Engineer: A tryptophan at the very end of the chain marks this site on our target, a tautomerase family protein from Pseudomonadota.

The target sequence: MPFIHIKSLPFTKSSDVAAVLEGLSRDFAKQTGIELKHIHATWEFLRPGHYAVAGKTRRRQPKTSHPLLVDLLSPDLNGAESIEIMLSCLASSLARRTGISRKNIFINHRQARSGMVFDAGTVEHW

The starting nanobody, numbered sequentially along its chain: QVQLVESGGGLVQAGGSLRLSCAASGATLTTGIMTWFRQAPGKEREFVAAVRLSDGYTTYLPSVKGRFTISRDNAKNTVYLQMSSLKPEDTAVYYCGGLPPIVASLRDGVKYWGQGTQVTVSS

A model of the two together, with the target as the first chain:
Amino acid sequence: MPFIHIKSLPFTKSSDVAAVLEGLSRDFAKQTGIELKHIHATWEFLRPGHYAVAGKTRRRQPKTSHPLLVDLLSPDLNGAESIEIMLSCLASSLARRTGISRKNIFINHRQARSGMVFDAGTVEHW
Amino acid sequence: QVQLVESGGGLVQAGGSLRLSCAASGATLTTGIMTWFRQAPGKEREFVAAVRLSDGYTTYLPSVKGRFTISRDNAKNTVYLQMSSLKPEDTAVYYCGGLPPIVASLRDGVKYWGQGTQVTVSS
């Protein structure tokens, strides 16, 4: 951890998602002090029309609606201040690297509980 | 830099109690996470307990929950592990560790380790 999963509609203009994920990972490492090797980031494009907001669908990613949907998973050891730093870092990095306004980015943080993670061949306790 | 020194280990009979201390020097402990790990001979270092310094949140290894209590004394810059109802399987070297406030993992993220204190629980 952390694991970062981003969902969006296809962009109107071609986007280098690989470059965004790489840059996001470096920004996150720098701002949080978490070593880059722990950071996992994935991007999923939703099919055109497969994202409704207020009963409306879109085929392409709008600038001011249908926010980027981000899931952030981290251990339940991170306190409220640490979570704010992580959320703010993700929003700023994504906004800068995609051109989507911070106001059009939605991030849900979830905490992994001790004993509920299998990683590197074992169930992790903390 | 920050140095951590454990003390309070020793030999105790099963069912007994010990209080471990972890004194910090070189910086005042105000943020981050303080931890106790233990290592039995031939085994990997195992998480025991942690306290988040910002708000006092604690977490414990399931096998010690209800028997061990982690606490801190900000005035003394010290973290404690109160161990009670000790069992022979608690025999290990106990290590104090310090982590930054933002963590990816507990073991790999420890920035400062103490040298350890031996706890031996006889049957």
């Amino acid at each position: 951890m952390p694991f970062i999963h981003i969902k969006s509609l296809p962009f109107t203009k071609s986007s280098d998602v690989a470059a965004v994920l790489e840059g996001l990972s470096r920004d996150f490492a720098k701002q949080t002090g978490i070593e880059l090797k722990h950071i996992h980031a994935t991007w999923e494009f939703l099919r055109p029309g497969h994202y409704a907001v207020a009963g409306k669908t879109r085929r392409r990613q709008p600038k001011t609606s249908h926010p980027l949907l981000v899931d952030l998973l981290s251990p339940d050891l991170n306190g409220a201040e640490s979570i704010e730093i992580m959320l703010s870092c993700l929003a700023s990095s994504l906004a800068r690297r995609t051109g989507i306004s911070r106001k059009n980015i939605f991030i849900n943080h979830r905490q992994a509980r001790s004993g509920m993670v299998f990683d590197a061949g074992t169930v992790e306790h903390w | 830099q920050v140095q951590l020194v454990e003390s309070g280990g020793g030999l105790v009979q099963a069912g007994g109690s010990l209080r471990l201390s972890c004194a910090a020097s070189g910086a005042t402990l105000t943020t981050g996470i303080m931890t106790w790990f233990r290592q039995a001979p031939g085994k990997e270092r195992e998480f025991v307990a942690a306290v988040r310094l910002s708000d006092g949140y604690t977490t414990y290894l399931p096998s010690v929950k209800g028997r061990f209590t982690i606490s801190r004394d900000n005035a003394k810059n010290t973290v404690y592990l109160q161990m009670s109802s000790l069992k022979p399987e608690d025999t290990a070297v106990y290590y104090c560790g310090g982590l930054p406030p933002i963590v990816a993992s507990l073991r790999d993220g420890v920035k400062y380790w103490g040298q350890g204190t031996q706890v031996t629980v006889s049957s």

Analyst: That residue, target Trp126, lies against binder Phe47, Thr59 and Leu106. Nearby, binder Ile33, Arg52 and Val103 gather around target Leu77. Every structure and effect here comes from a computed prediction of the interface, with nothing measured.

Engineer: Were the binder to carry Arg52 to Thr and Val103 to Tyr, how would it fare?

Analyst: Likely far worse than the start. In CDR2, Arg52 hydrogen bonds to the backbone of target Leu77 and Asn78, while threonine hardly reaches that loop. In CDR3, Tyr103 adds contact with target Pro75 and Trp126, but binder Thr59 loses its bond to the latter. Either mutation could be responsible.

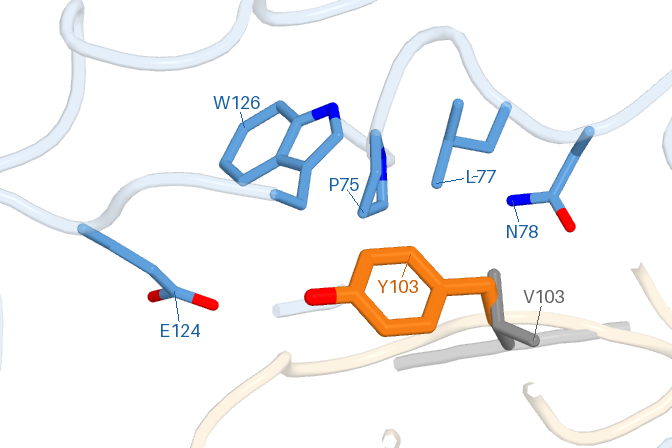
Val103 to Tyr, with the old side chain gray, the new one orange, and target residues including Pro75, Leu77 and Trp126 blue. Here and below, any dashes link polar atoms that lie close in one sampled model; the text counts only contacts that most of the models share.

Engineer: If it carried Val103 to Thr alone, would binding get stronger?

Analyst: No, it is predicted to weaken. The backbone hydrogen bond to target Asn78 survives, but packing against target Leu77 goes. Threonine is about valine's size, so its hydroxyl probably suits that greasy neighbour less than a methyl does.

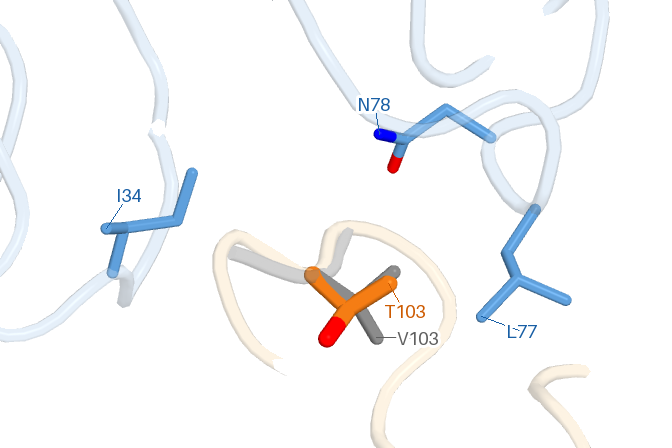
Val103 to Thr, with target Ile34, Leu77 and Asn78.

Engineer: Does the variant with Thr30 to Ser, Tyr57 to Arg and Asp108 to Gly weaken or strengthen the association?

Analyst: It weakens it greatly in the prediction. Beforehand, Thr30 in CDR1 has no lasting contact, Tyr57 in CDR2 grazes target Asp76, and Asp108 in CDR3 rests on target His38. The variant cannot be placed reliably, so no new contacts explain the drop.

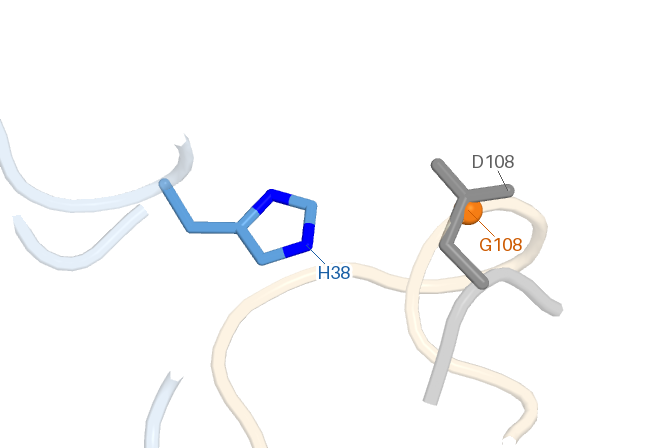
Asp108 to Gly, with target His38.

Engineer: Assume Ile102 to Phe is introduced. Is binding predicted to drop?

Analyst: No, it's predicted to rise, making this the best design so far. Both side chains sit among target Thr32, Ile34, Ser82, Ile85 and Met86, and the larger ring plausibly fills this partly hydrophobic pocket better. Binder Tyr57 also gains contact with target Leu77, and binder Val103 with target Pro75.

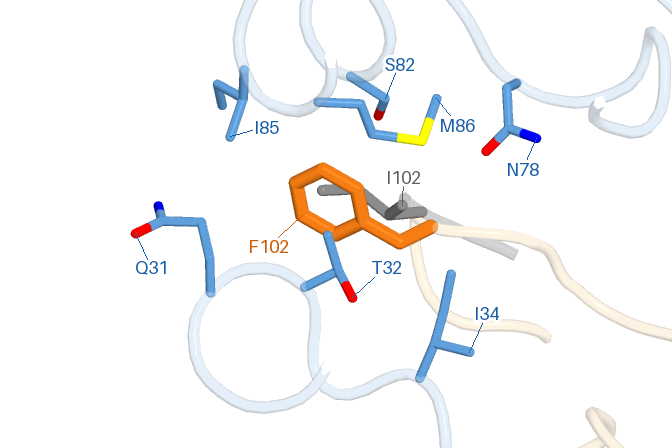
Ile102 to Phe, with target Thr32, Ile34, Ser82, Ile85 and Met86.

Engineer: With Phe102 kept, does Tyr57 to Lys make a better or a worse binder?

Analyst: A worse one, by prediction. In this design Tyr57 hydrogen bonds to target Asp76 and leans on Leu77 beside it. Lysine holds neither, suggesting that an opposite charge is no substitute for the ring and its hydroxyl.

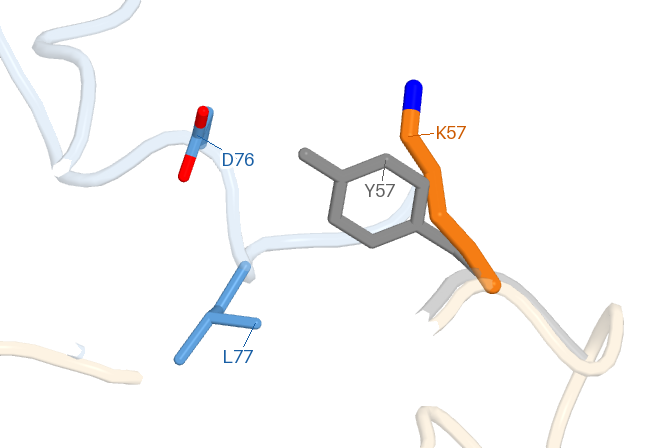
Tyr57 to Lys, with target Asp76 and Leu77.

Engineer: How would Ile33 to Phe with Tyr57 to Arg fare against the best design so far?

Analyst: Likely far worse. Position 33 in CDR1 still touches target Leu77, but Arg57 loses tyrosine's contacts. Binder Arg52 also gives up its packing on target Leu77 and its bonds to the backbone of Asp76 and Asn78. The grip on that loop seems to loosen, though the mutations' shares are unclear.

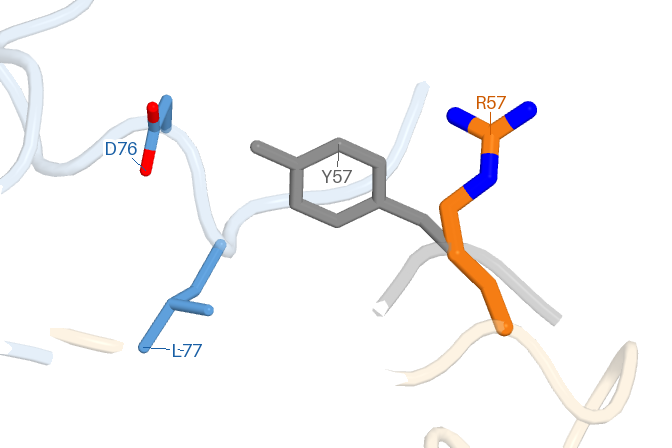
Tyr57 to Arg, with target Asp76 and Leu77.

Engineer: If the binder carried Thr59 to Glu, Phe102 to Glu and Leu106 to Pro, would binding get stronger?

Analyst: No, it is expected to weaken sharply, and no dependable arrangement of the complex emerges. Thr59 in CDR2 and Leu106 in CDR3 normally hold target Trp126, while Phe102 fills the pocket. Burying a charge or constraining the loop with proline could each hurt, but that is inference.

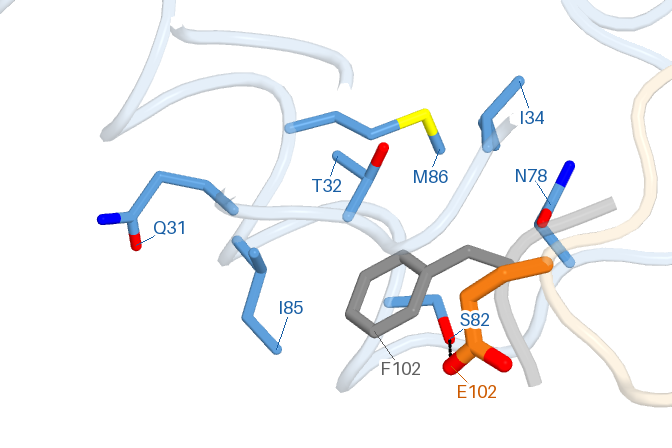
Phe102 to Glu, with target Thr32, Ile34, Ser82, Ile85 and Met86.

Engineer: Does Ser105 to Asp weaken or strengthen the association?

Analyst: Neither, as modelled. This CDR3 serine only brushes target His38. Aspartate makes fuller contact with no evident benefit, so serine stays.

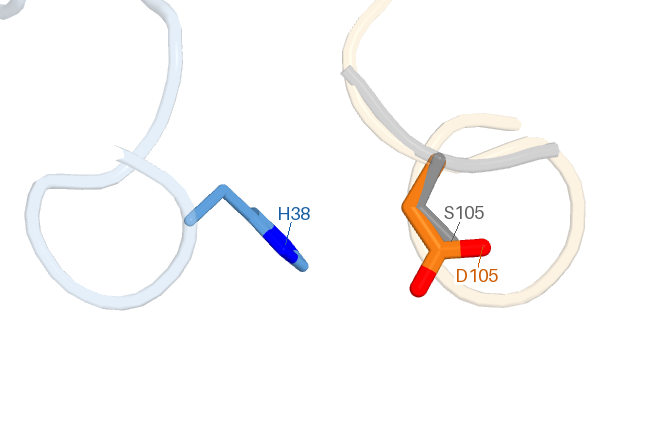
Ser105 to Asp, with target His38.

Engineer: Assume Ser105 to Asn and Asp108 to Asn come together. Is binding predicted to drop?

Analyst: No, it's predicted to stay about level, and neither is kept. Asn105 skims target His38 as serine does, while Asn108 loses aspartate's contact with it. That contact appears dispensable in this setting.

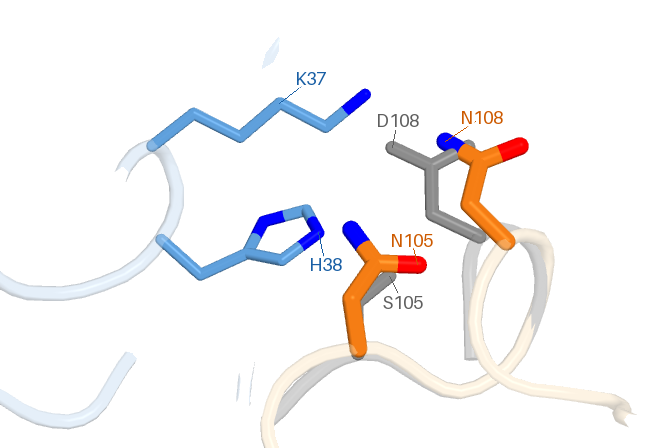
Ser105 to Asn and Asp108 to Asn, with target Lys37 and His38.

Engineer: Does Leu106 to Trp make this a better or a worse binder?

Analyst: A better one in the prediction, and it becomes the best design so far. Trp106 gives up target Leu77 but stays against Trp126 and hydrogen bonds to the target backbone at His125. Binder Lys111 gains a salt bridge with target Glu35. These gains may outweigh the packing that binder Tyr57 and Val103 lose on target Leu77 and Pro75.

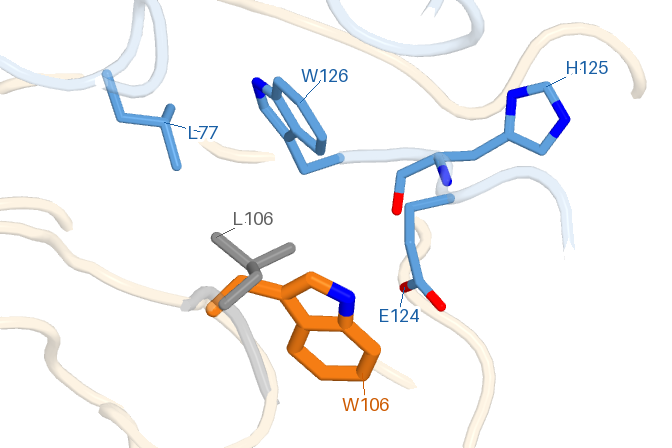
Leu106 to Trp, with target Leu77, Glu124, His125 and Trp126.

Engineer: Were that design to carry Thr59 to Asn, Trp106 to Leu and Gly109 to Asp, how would it fare?

Analyst: Likely worse. Asn59 keeps threonine's hold on target Trp126, and Asp109 in CDR3 only grazes target His38. Binder Tyr57 and Val103 recover their packing, but the bond to target His125 goes, as do the Lys111 salt bridge and a hydrogen bond from binder Asp108 to target His38. Those losses may contribute.

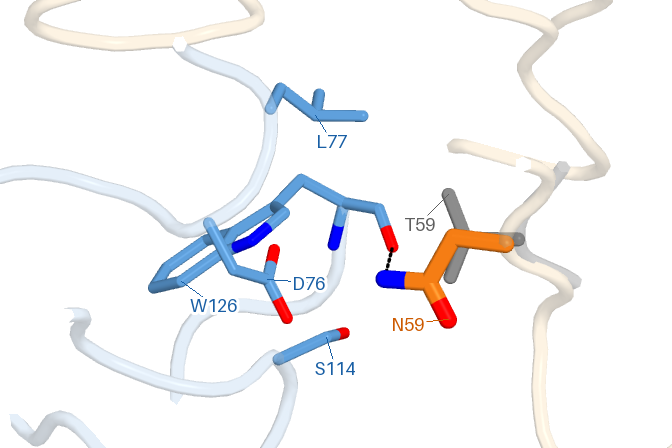
Thr59 to Asn, with target Asp76, Leu77, Ser114 and Trp126.

Engineer: If it carried Thr59 to Asn, Leu99 to Ala and Trp106 to Leu, would binding get stronger?

Analyst: Yes, it is predicted to, and this is now the best design so far. The same polar contacts disappear, but here Asn59 also hydrogen bonds to target Asp76, and Leu106 reaches target Leu77 again. Ala99 in CDR3 drops leucine's faint contact with target Leu77. The smaller residue may let its neighbours settle, although this variant also lacks the previous one's Asp109, so alanine's effect is not isolated.

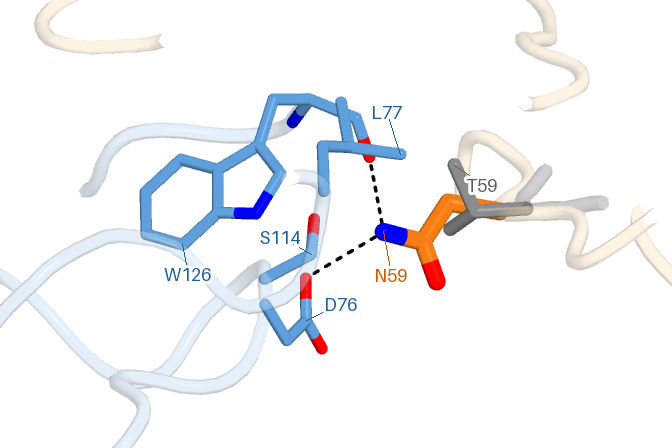
Thr59 to Asn, with target Asp76, Leu77, Ser114 and Trp126.

Engineer: From there, does Tyr57 to Arg with Asn59 to Thr weaken or strengthen the association?

Analyst: It weakens it greatly, as computed. Thr59 still holds target Trp126, but both positions lose their hydrogen bonds to target Asp76, and tyrosine's packing goes too. Binder Arg52 also slips off target Asn78. Leaving that aspartate without these partners is a plausible cause.

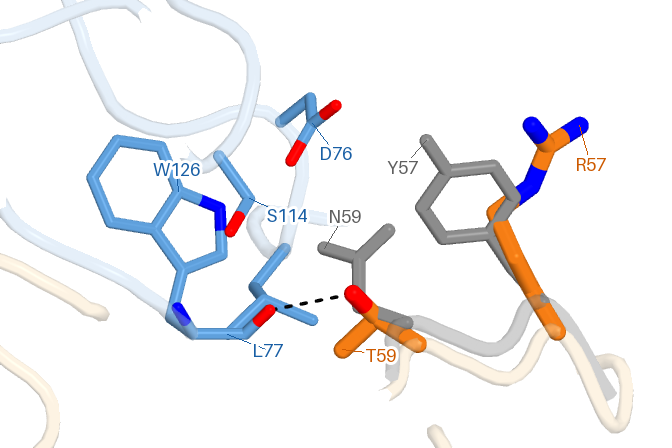
Tyr57 to Arg and Asn59 to Thr, with target Asp76, Leu77, Ser114 and Trp126.

Engineer: Assume Asn59 to His alone. Is binding predicted to drop?

Analyst: Yes, it's predicted to drop steeply. Histidine keeps the contacts with target Trp126 and reaches target Ser114, but neither it nor binder Tyr57 bonds to target Asp76. Binder Arg52 also loses packing against target Leu77. The ring is probably too bulky for this arrangement.

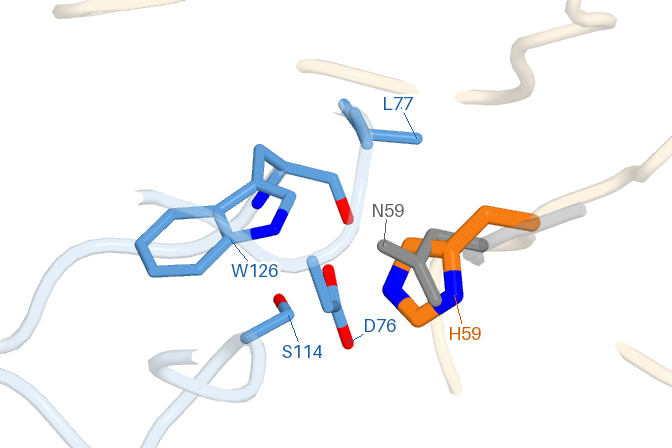
Asn59 to His, with target Asp76, Leu77, Ser114 and Trp126.

Engineer: Do Ser105 to Gln and Gly109 to Asp make a better or a worse binder?

Analyst: A better one, by prediction, and both are kept. Gln105 lies against target His38 and hydrogen bonds to target Glu124, which serine, aspartate and asparagine do not. Binder Asp108 regains its bond to that histidine, while Asp109 has no stable contact. Glutamine's reach is an attractive explanation, but no variant tests it alone.

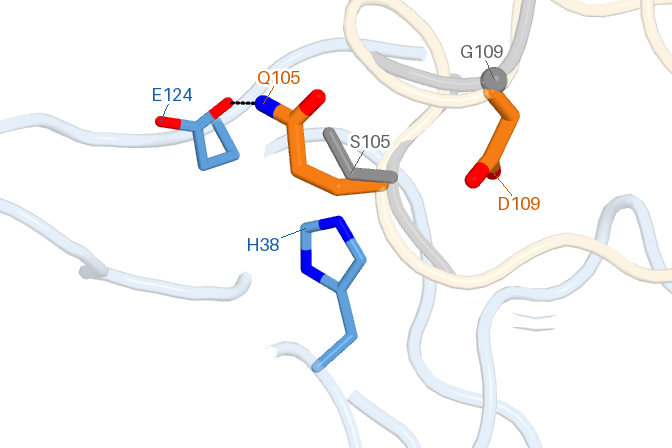
Ser105 to Gln and Gly109 to Asp, with target His38 and Glu124.

Engineer: Which design is best overall?

Analyst: That one, carrying Thr59 to Asn, Leu99 to Ala, Ile102 to Phe, Ser105 to Gln and Gly109 to Asp. It is predicted to be far better than the start, with a confidently modelled interface.

Its sequence: QVQLVESGGGLVQAGGSLRLSCAASGATLTTGIMTWFRQAPGKEREFVAAVRLSDGYTNYLPSVKGRFTISRDNAKNTVYLQMSSLKPEDTAVYYCGGAPPFVAQLRDDVKYWGQGTQVTVSS

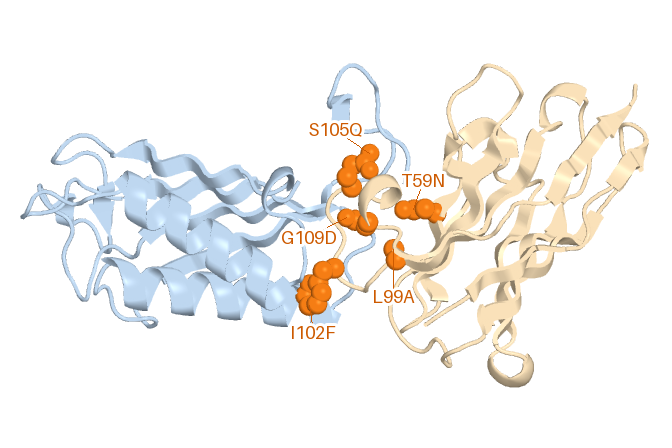
The whole final complex, with the target pale blue, the binder pale orange, and side chains that differ from the start as orange spheres.

Engineer: What does this target want from a binder?

Analyst: The predictions favor phenylalanine at binder position 102, in the pocket by target Ile34, Ile85 and Met86, and nonpolar valine at 103 against target Leu77. They favor binder Arg52 bonding to that loop's backbone, Tyr57 bonding to target Asp76, and a compact Asn59 linking target Asp76 and Trp126. Binder position 106 suits a hydrophobic side chain against that tryptophan, either leucine or tryptophan depending on its neighbours. A long polar residue at 105 may help by reaching target Glu124.

They disfavor threonine at 103, histidine at 59 and lysine at 57, and every variant containing Arg57 fares far worse. Shortening Arg52, charging position 102 and putting proline at 106 also look risky, though each appears only alongside other mutations.